# Fitting a minibinder to a Nif11 domain

How does a small protein grip a surface that is partly greasy and partly charged? It must cover nonpolar side chains without stranding nearby charges away from water or a partner. That is the problem at this largely helical site on a Nif11 domain-containing protein from Eubacteriales.

Target sequence: MDVGEKLEQLKNLSIADVSLKQRLLDTKTSETPLSDFCRIAREAGVELYEMDVVAFGEDSYAAMRRSTNGGGENAPLLKWENDAYEMFMAELEMI

Starting binder, 65 residues: MSLALQKEIMKVLIDYLEENGIPYSIEPVDEDGELYALKYRTPDGELRILVFKKDGRIVRRVVEN

In silico complex, binder last:
Amino acid sequence: MDVGEKLEQLKNLSIADVSLKQRLLDTKTSETPLSDFCRIAREAGVELYEMDVVAFGEDSYAAMRRSTNGGGENAPLLKWENDAYEMFMAELEMI
Amino acid sequence: MSLALQKEIMKVLIDYLEENGIPYSIEPVDEDGELYALKYRTPDGELRILVFKKDGRIVRRVVEN
């Protein structure tokens, strides 16, 4: 299962389990948000590690840059310059 | 993005690069000494650059071939 699929699995589990959702949201105030996030995912059965999340964010950013014209006027800097953790947390808050 | 998260991302990435023997550099990129660039290559040869401040805040990502 690739990292994007693991993140989707974790989101689906969070829809079904409010306690899991809240534990994940609470990592935003941790001294180690990414470590705590990945640990909670593993406790829920999703084998996610910190470098997976970091690499996914960097690879997603690189793929987005290649698919746009690279000009400054349509700079897709918005949410997509955030790392994968920040994007996931934003999605989680909307459900 | 919180400062804690940004510091953690940098630490995780640098630890990974060192643990896997992947060459990287950290060099100043501005004349004021406020900004630094972490540069490394992916296994397929793509150059990745993370620009950050002295306190660890990541301010830009750059991808080059």
């Amino acid at each position: 299962m690739d990292v994007g699929e693991k993140l989707e699995q974790l989101k689906n589990l969070s829809i079904a389990d409010v306690s899991l959702k809240q534990r994940l949201l609470d990592t935003k105030t941790s001294e180690t948000p990414l470590s705590d996030f990945c640990r909670i995912a593993r406790e829920a059965g999703v084998e996610l590690y910190e470098m997976d999340v970091v690499a996914f964010g960097e690879d997603s950013y690189a793929a987005m840059r290649r698919s746009t014209n690279g000009g400054g006027e349509n700079a897709p800097l918005l949410k997509w310059e955030n790392d994968a953790y920040e994007m996931f947390m934003a999605e989680l808050e909307m459900i | 993005m919180s400062l804690a998260l940004q510091k953690e991302i940098m630490k995780v990435l640098i630890d990974y690069l060192e643990e896997n023997g992947i060459p990287y550099s950290i060099e100043p990129v501005d004349e004021d000494g406020e900004l630094y660039a972490l540069k490394y290559r992916t296994p397929d040869g793509e150059l990745r650059i993370l620009v950050f401040k002295k306190d660890g805040r990541i301010v830009r990502r750059v991808v080059e071939n």

The binder's first helix lies along target P33, L34, M51, V54 and Y85, while its third and fourth strands face the target helix bearing E58 through R66. All structures and outcomes here are computed predictions, not measurements. Each round mutates the template, the best design so far.

## Round 1: S to Y at position 2, Y to K at position 16

Binder S2, in a loop, grazes target P33 and E86, while Y16, in the binder's first helix, rests on target M51. What is the likely effect of these mutations?

Likely a loss in binding, so the template stays. No reliable bound arrangement emerges. Lysine may cover methionine less well than an aromatic ring does, though added bulk at position 2 could also matter.

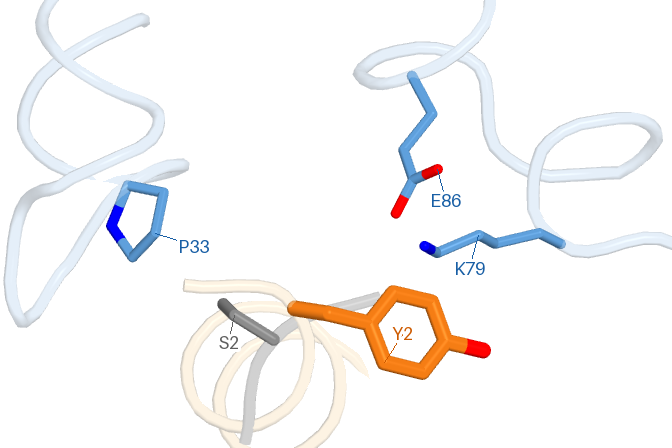
S to Y at position 2, with the old side chain gray, the new one orange, and target P33, K79 and E86 blue. Dashes in these pictures mark polar contacts in a single prediction; the text counts only contacts that most of the models share.

## Round 2: L to N at position 5, L to W at position 50

The binder's helical L5 nestles against target P33, Y85 and E86, and its third-strand L50 meets target E58. What is the expected outcome?

Probably diminished binding, and neither mutation is kept. The binder's placement becomes uncertain. Polar asparagine plausibly suits proline and tyrosine rings poorly, and tryptophan may crowd the strand's contact.

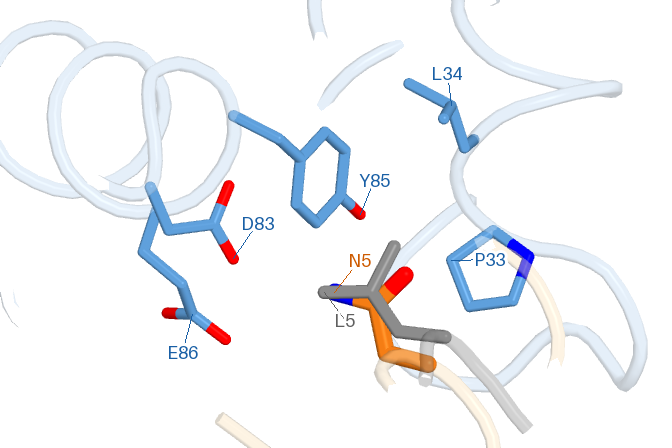
L to N at position 5, with target P33, L34, D83, Y85 and E86.

## Round 3: E to I at position 8, E to A at position 46

The binder's helical E8 touches target T32 and L34 and hydrogen-bonds to the backbone of L34 and S35. Its third-strand E46 forms a salt bridge with target R66. Is binding enhanced?

No, it is predicted to be greatly diminished, and the template stands. No dependable complex appears. Neither new side chain can make those polar interactions, so either loss could be responsible.

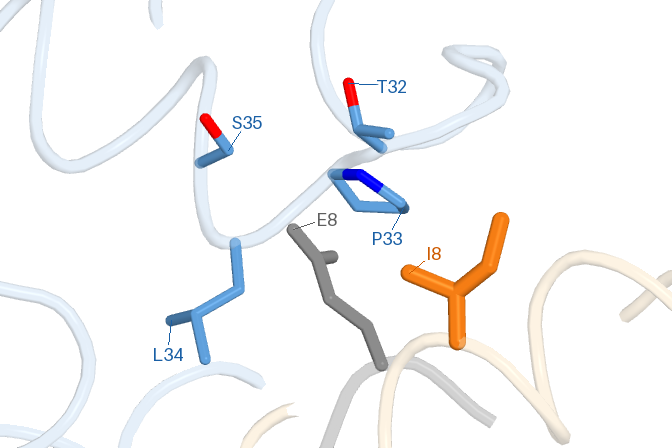
E to I at position 8, laid onto the earlier pose, with target T32, P33, L34 and S35.

## Round 4: E to D at position 8, R to Q at position 61

Binder E8 reaches the target backbone at L34 and S35. Binder R61, on the fourth strand, pairs with target E58, leans on target Y61 and makes a backbone hydrogen bond to it. How does the bound state respond?

It is predicted to be destabilised, so both mutations are dropped. The geometry is unresolved, but aspartate may be too short despite keeping the charge, and neutral glutamine cannot form a salt bridge.

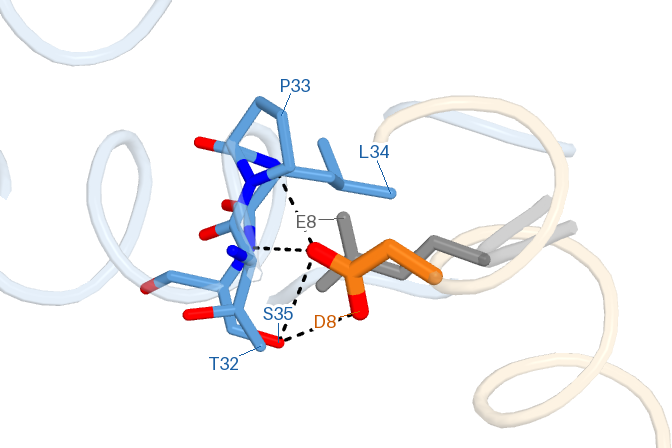
E to D at position 8, with target T32, P33, L34 and S35.

## Round 5: L to A at position 5, E to Y at position 46

Binder L5 sits among target P33, Y85 and E86, and binder E46 pairs with target R66. Do these mutations compromise recognition?

Yes, predicted recognition suffers, and the template is unchanged. The variant has no trustworthy placement. Alanine may leave a gap, while tyrosine offers arginine no opposite charge.

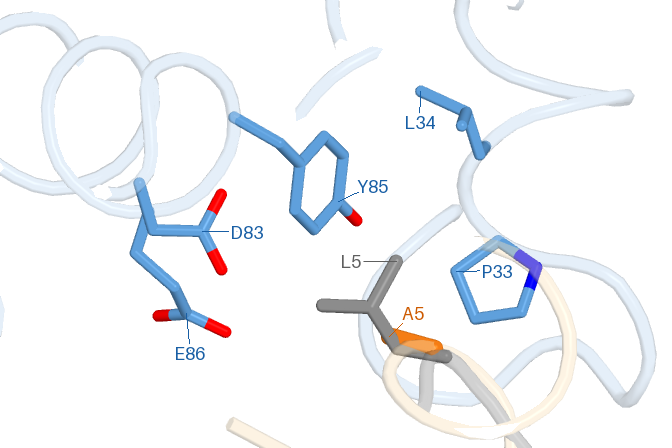
L to A at position 5, with target P33, L34, D83, Y85 and E86.

## Round 6: L to F at position 5, V to T at position 12

Binder L5 contacts target P33, Y85 and E86. Two helical turns along, V12 lies against target E50, M51 and V54. What is the likely effect?

Likely a large gain in binding, and this becomes the template. Binder F5 touches target P33, L34 and Y85, while binder T12 keeps valine's partners. Neither position 5 nor binder M1 now rests on target E86. The ring may fill this nonpolar patch better, and threonine may suit a spot beside an acid, but their contributions cannot be separated.

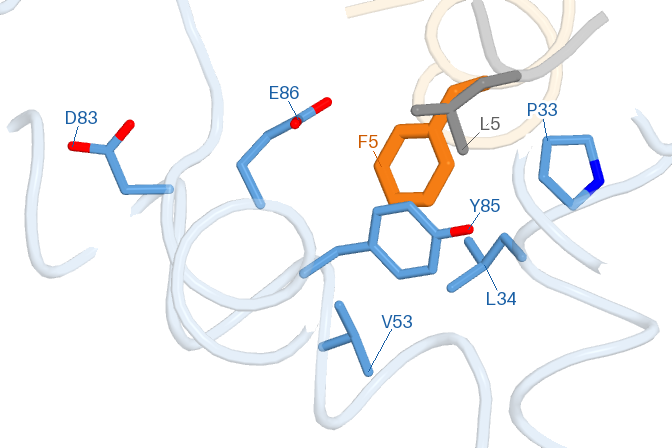
L to F at position 5, with target P33, L34, V53, D83, Y85 and E86.

## Round 7: E to K at position 18

Binder E18, in the first helix, has no lasting contact with the target. What outcome is expected from reversing its charge?

Probably improved binding, and K18 joins the template. It finds no steady partner either, so contacts do not explain the gain. Longer-range attraction to this acidic target is one possibility.

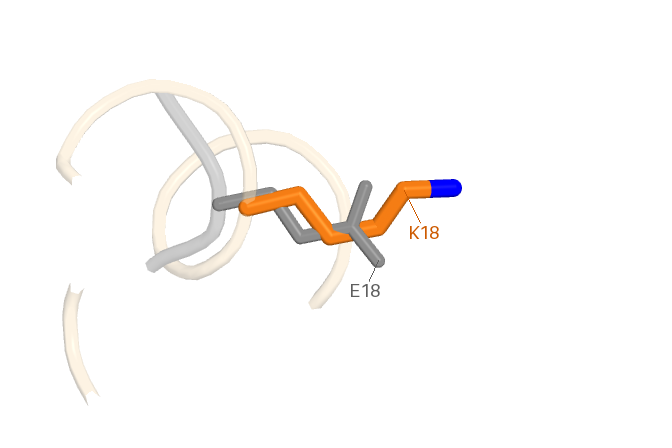
E to K at position 18, with no target residue close enough to draw.

## Round 8: F to L at position 5, M to Q at position 10

Binder F5 covers target P33, L34 and Y85, whereas M10, in the same binder helix, has no steady target partner. Does this variant enhance binding?

No, predicted binding falls sharply, and the template keeps F5 and M10. Leucine touches target Y85 and E86 but misses P33 and L34, while binder Q10 remains unengaged. This supports the case for the ring, although glutamine could also disturb the binder's fold.

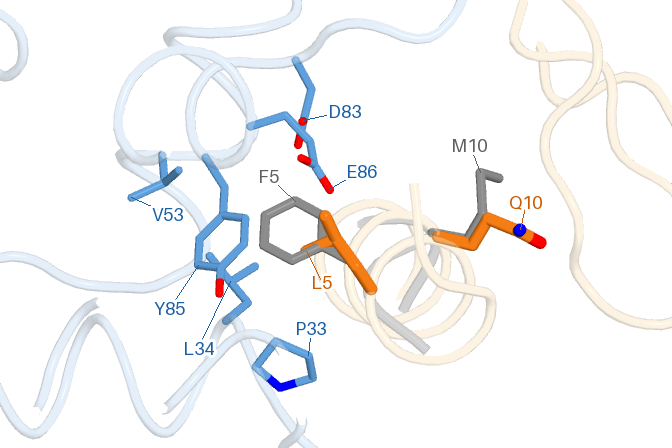
F to L at position 5 and M to Q at position 10, with target P33, L34, V53, D83, Y85 and E86.

## Round 9: L to A at position 13

The binder's helical L13 only brushes target M51 and V54. How would you characterise the impact of shortening it?

The modelled bound state is strongly destabilised, so L13 stays. No convincing arrangement is found. This lone mutation shows that a light contact can belong to an important residue, perhaps because leucine supports the helix or seals the nonpolar interface.

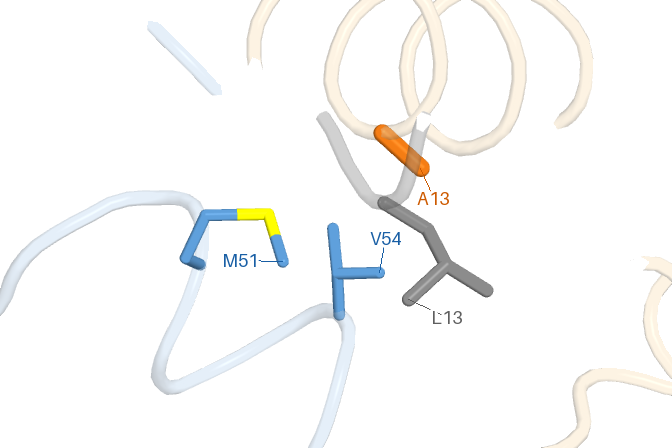
L to A at position 13, with target M51 and V54.

## Round 10: G to R at position 33, R to Q at position 60

Neither binder G33, in a loop, nor binder R60, on the fourth strand, consistently touches the target. Is recognition compromised?

No, predicted recognition improves, and both mutations enter the template. The new residues also lack steady target contacts, leaving the gain unexplained. An indirect effect on the binder's shape is possible.

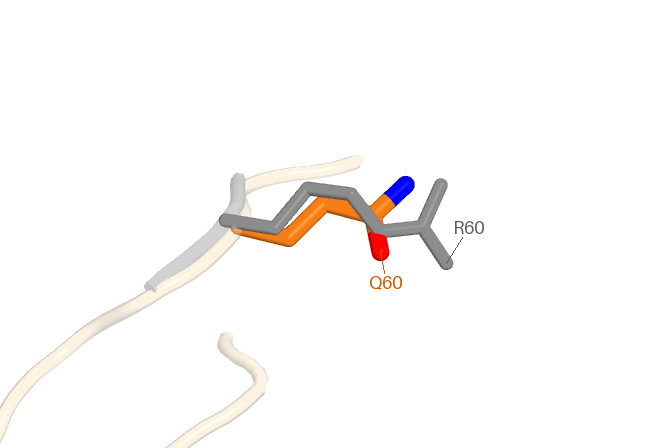
R to Q at position 60, with no target residue close enough to draw.

## Round 11: F to M at position 5, I to E at position 9

Binder F5 lies on target P33, L34 and Y85, and its helical neighbour I9 meets target V54. What effect is likely?

Likely a large loss in binding, so the template holds. The binder sits differently, and neither new residue keeps a steady target contact. A charge facing valine is plausibly costly, and flexible methionine may replace the ring poorly.

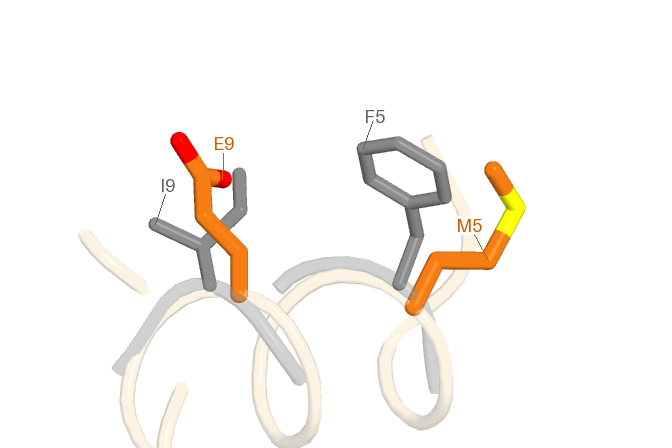
F to M at position 5 and I to E at position 9, with the old binder laid onto the new pose and no target residue close enough to draw.

## Round 12: E to K at position 46

Binder E46 reaches from the third strand to form its salt bridge with target R66. What is the expected binding outcome?

Probably much diminished binding, and E46 is retained. Lysine has no steady target partner, suggesting that the lost charge pairing matters. Binder R48 gains a hydrogen bond to the target's E58 backbone and no longer sits near the like-charged R66, but this apparently cannot compensate.

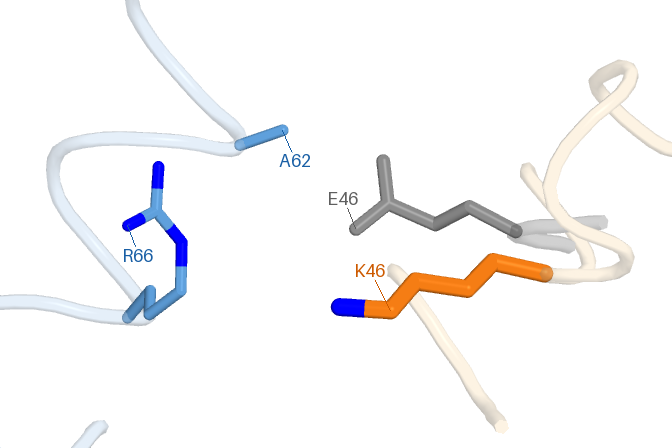
E to K at position 46, with target A62 and R66.

## Round 13: E to K at position 8, Y to F at position 40

Binder E8 hydrogen-bonds to the target backbone at L34 and S35, while binder Y40, on the second strand, skims target E58. Is binding enhanced?

No, computed binding is far weaker, and the variant is set aside. Its placement is unreliable. Lysine cannot accept hydrogen bonds from backbone amides, an explanation consistent with the earlier position 8 variants, though the missing tyrosine hydroxyl may contribute.

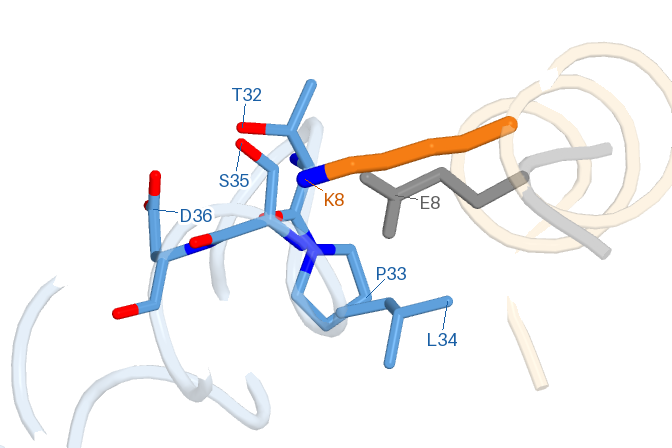
E to K at position 8, laid onto the earlier pose, with target T32, P33, L34, S35 and D36.

## Round 14: A to R at position 4, R to K at position 61

The binder's helical A4 touches target P33. Binder R61 now bridges target E58 and E81, alongside its packing and backbone hydrogen bond with target Y61. What happens to the bound state?

It is predicted to be greatly destabilised, and neither mutation is kept. Binder R4 retains target P33 and adds a salt bridge to target E31. Binder K61 pairs with target E58 and touches Y61 and W80, but loses the E81 bridge and the backbone bond. Those losses may outweigh the new pairing, or arginine may fit position 4 poorly.

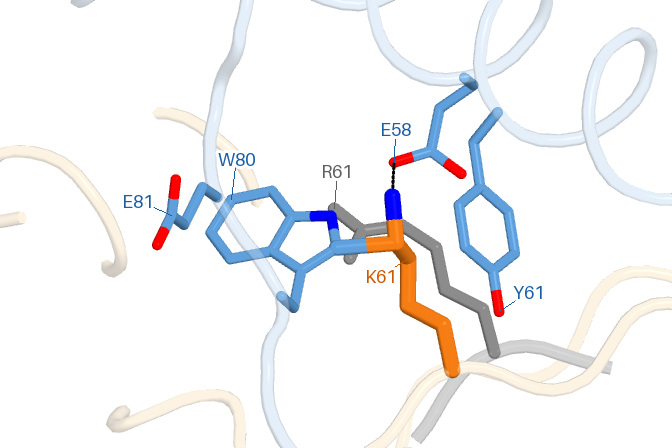
R to K at position 61, with target E58, Y61, W80 and E81.

## Round 15: Y to S at position 40, R to G at position 48

Binder Y40 lightly contacts target E58. Binder R48, on the third strand, pairs with target D59 but lies near the positive target R66. Do these mutations compromise recognition?

Yes, severely in the prediction, so the template stays. No clear binding arrangement remains. Glycine cannot form the salt bridge, and shrinking both residues may weaken the sheet.

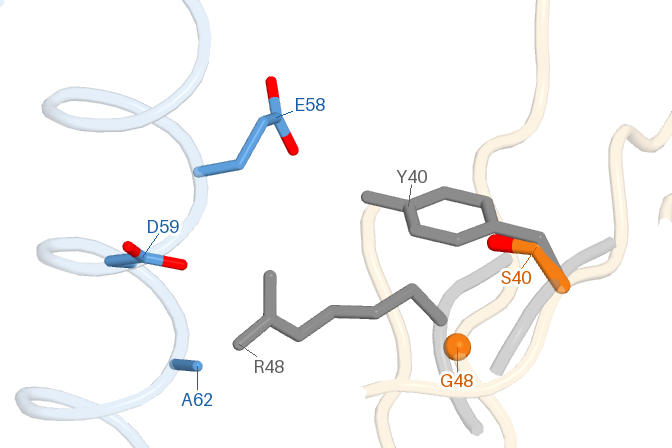
R to G at position 48 and Y to S at position 40, laid onto the earlier pose, with target E58, D59 and A62.

## Round 16: V to D at position 62, V to Y at position 63

On the binder's fourth strand, V62 grazes target R65 and V63 rests on target Y61 and A62. What is the likely effect?

Likely a loss in binding, and both valines stay. Binder D62 forms a salt bridge with target R65, and binder Y63 touches target Y61, A62 and R65. Meanwhile, binder R61's backbone hydrogen bond moves from target Y61 to R65, suggesting a strand shift that costs more than the added contacts return.

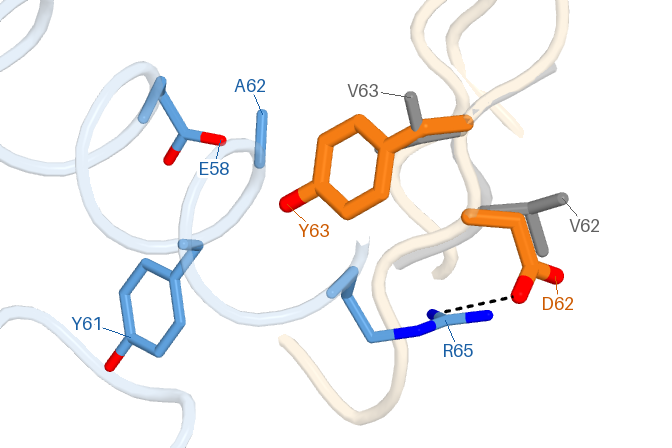
V to Y at position 63 and V to D at position 62, with target E58, Y61, A62 and R65.

## What this target wants

The best design comes from round 10. It carries the new residues F5, T12, K18, R33 and Q60, has a confidently modelled interface, and is predicted to bind far better than the start.

Final sequence: MSLAFQKEIMKTLIDYLKENGIPYSIEPVDEDRELYALKYRTPDGELRILVFKKDGRIVQRVVEN

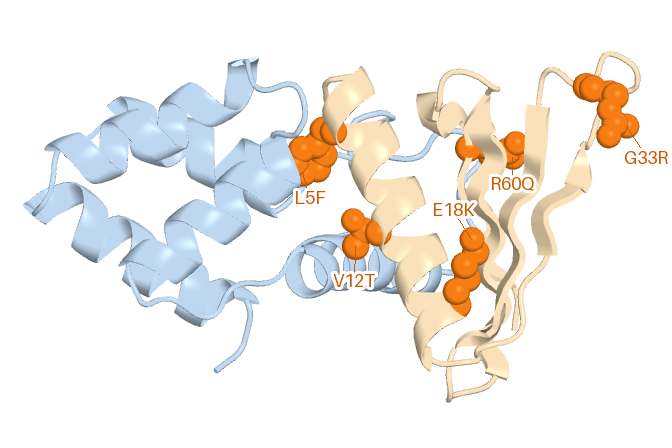
The final complex, with the target pale blue, the binder pale orange and side chains that differ from the start as orange spheres.

The predictions favor a binder helix with a largely nonpolar face: aromatic F5 against target P33, L34 and Y85, small A4 beside it, and I9, T12, L13 and Y16 over the target's M51 and V54 patch. They also favor glutamate at position 8 to reach the target backbone.

On the binder's strands, they favor complementary charges, with E46 facing target R66, R48 facing target D59, and R61 facing target E58 and E81, plus compact V63 on target Y61 and A62. Only L13, K18 and E46 are tested by single mutations, so the other preferences are less certain.

The predictions discourage shrinking or charging the nonpolar face, breaking established charge pairs, and assuming that an extra salt bridge will pay for the contacts lost alongside it.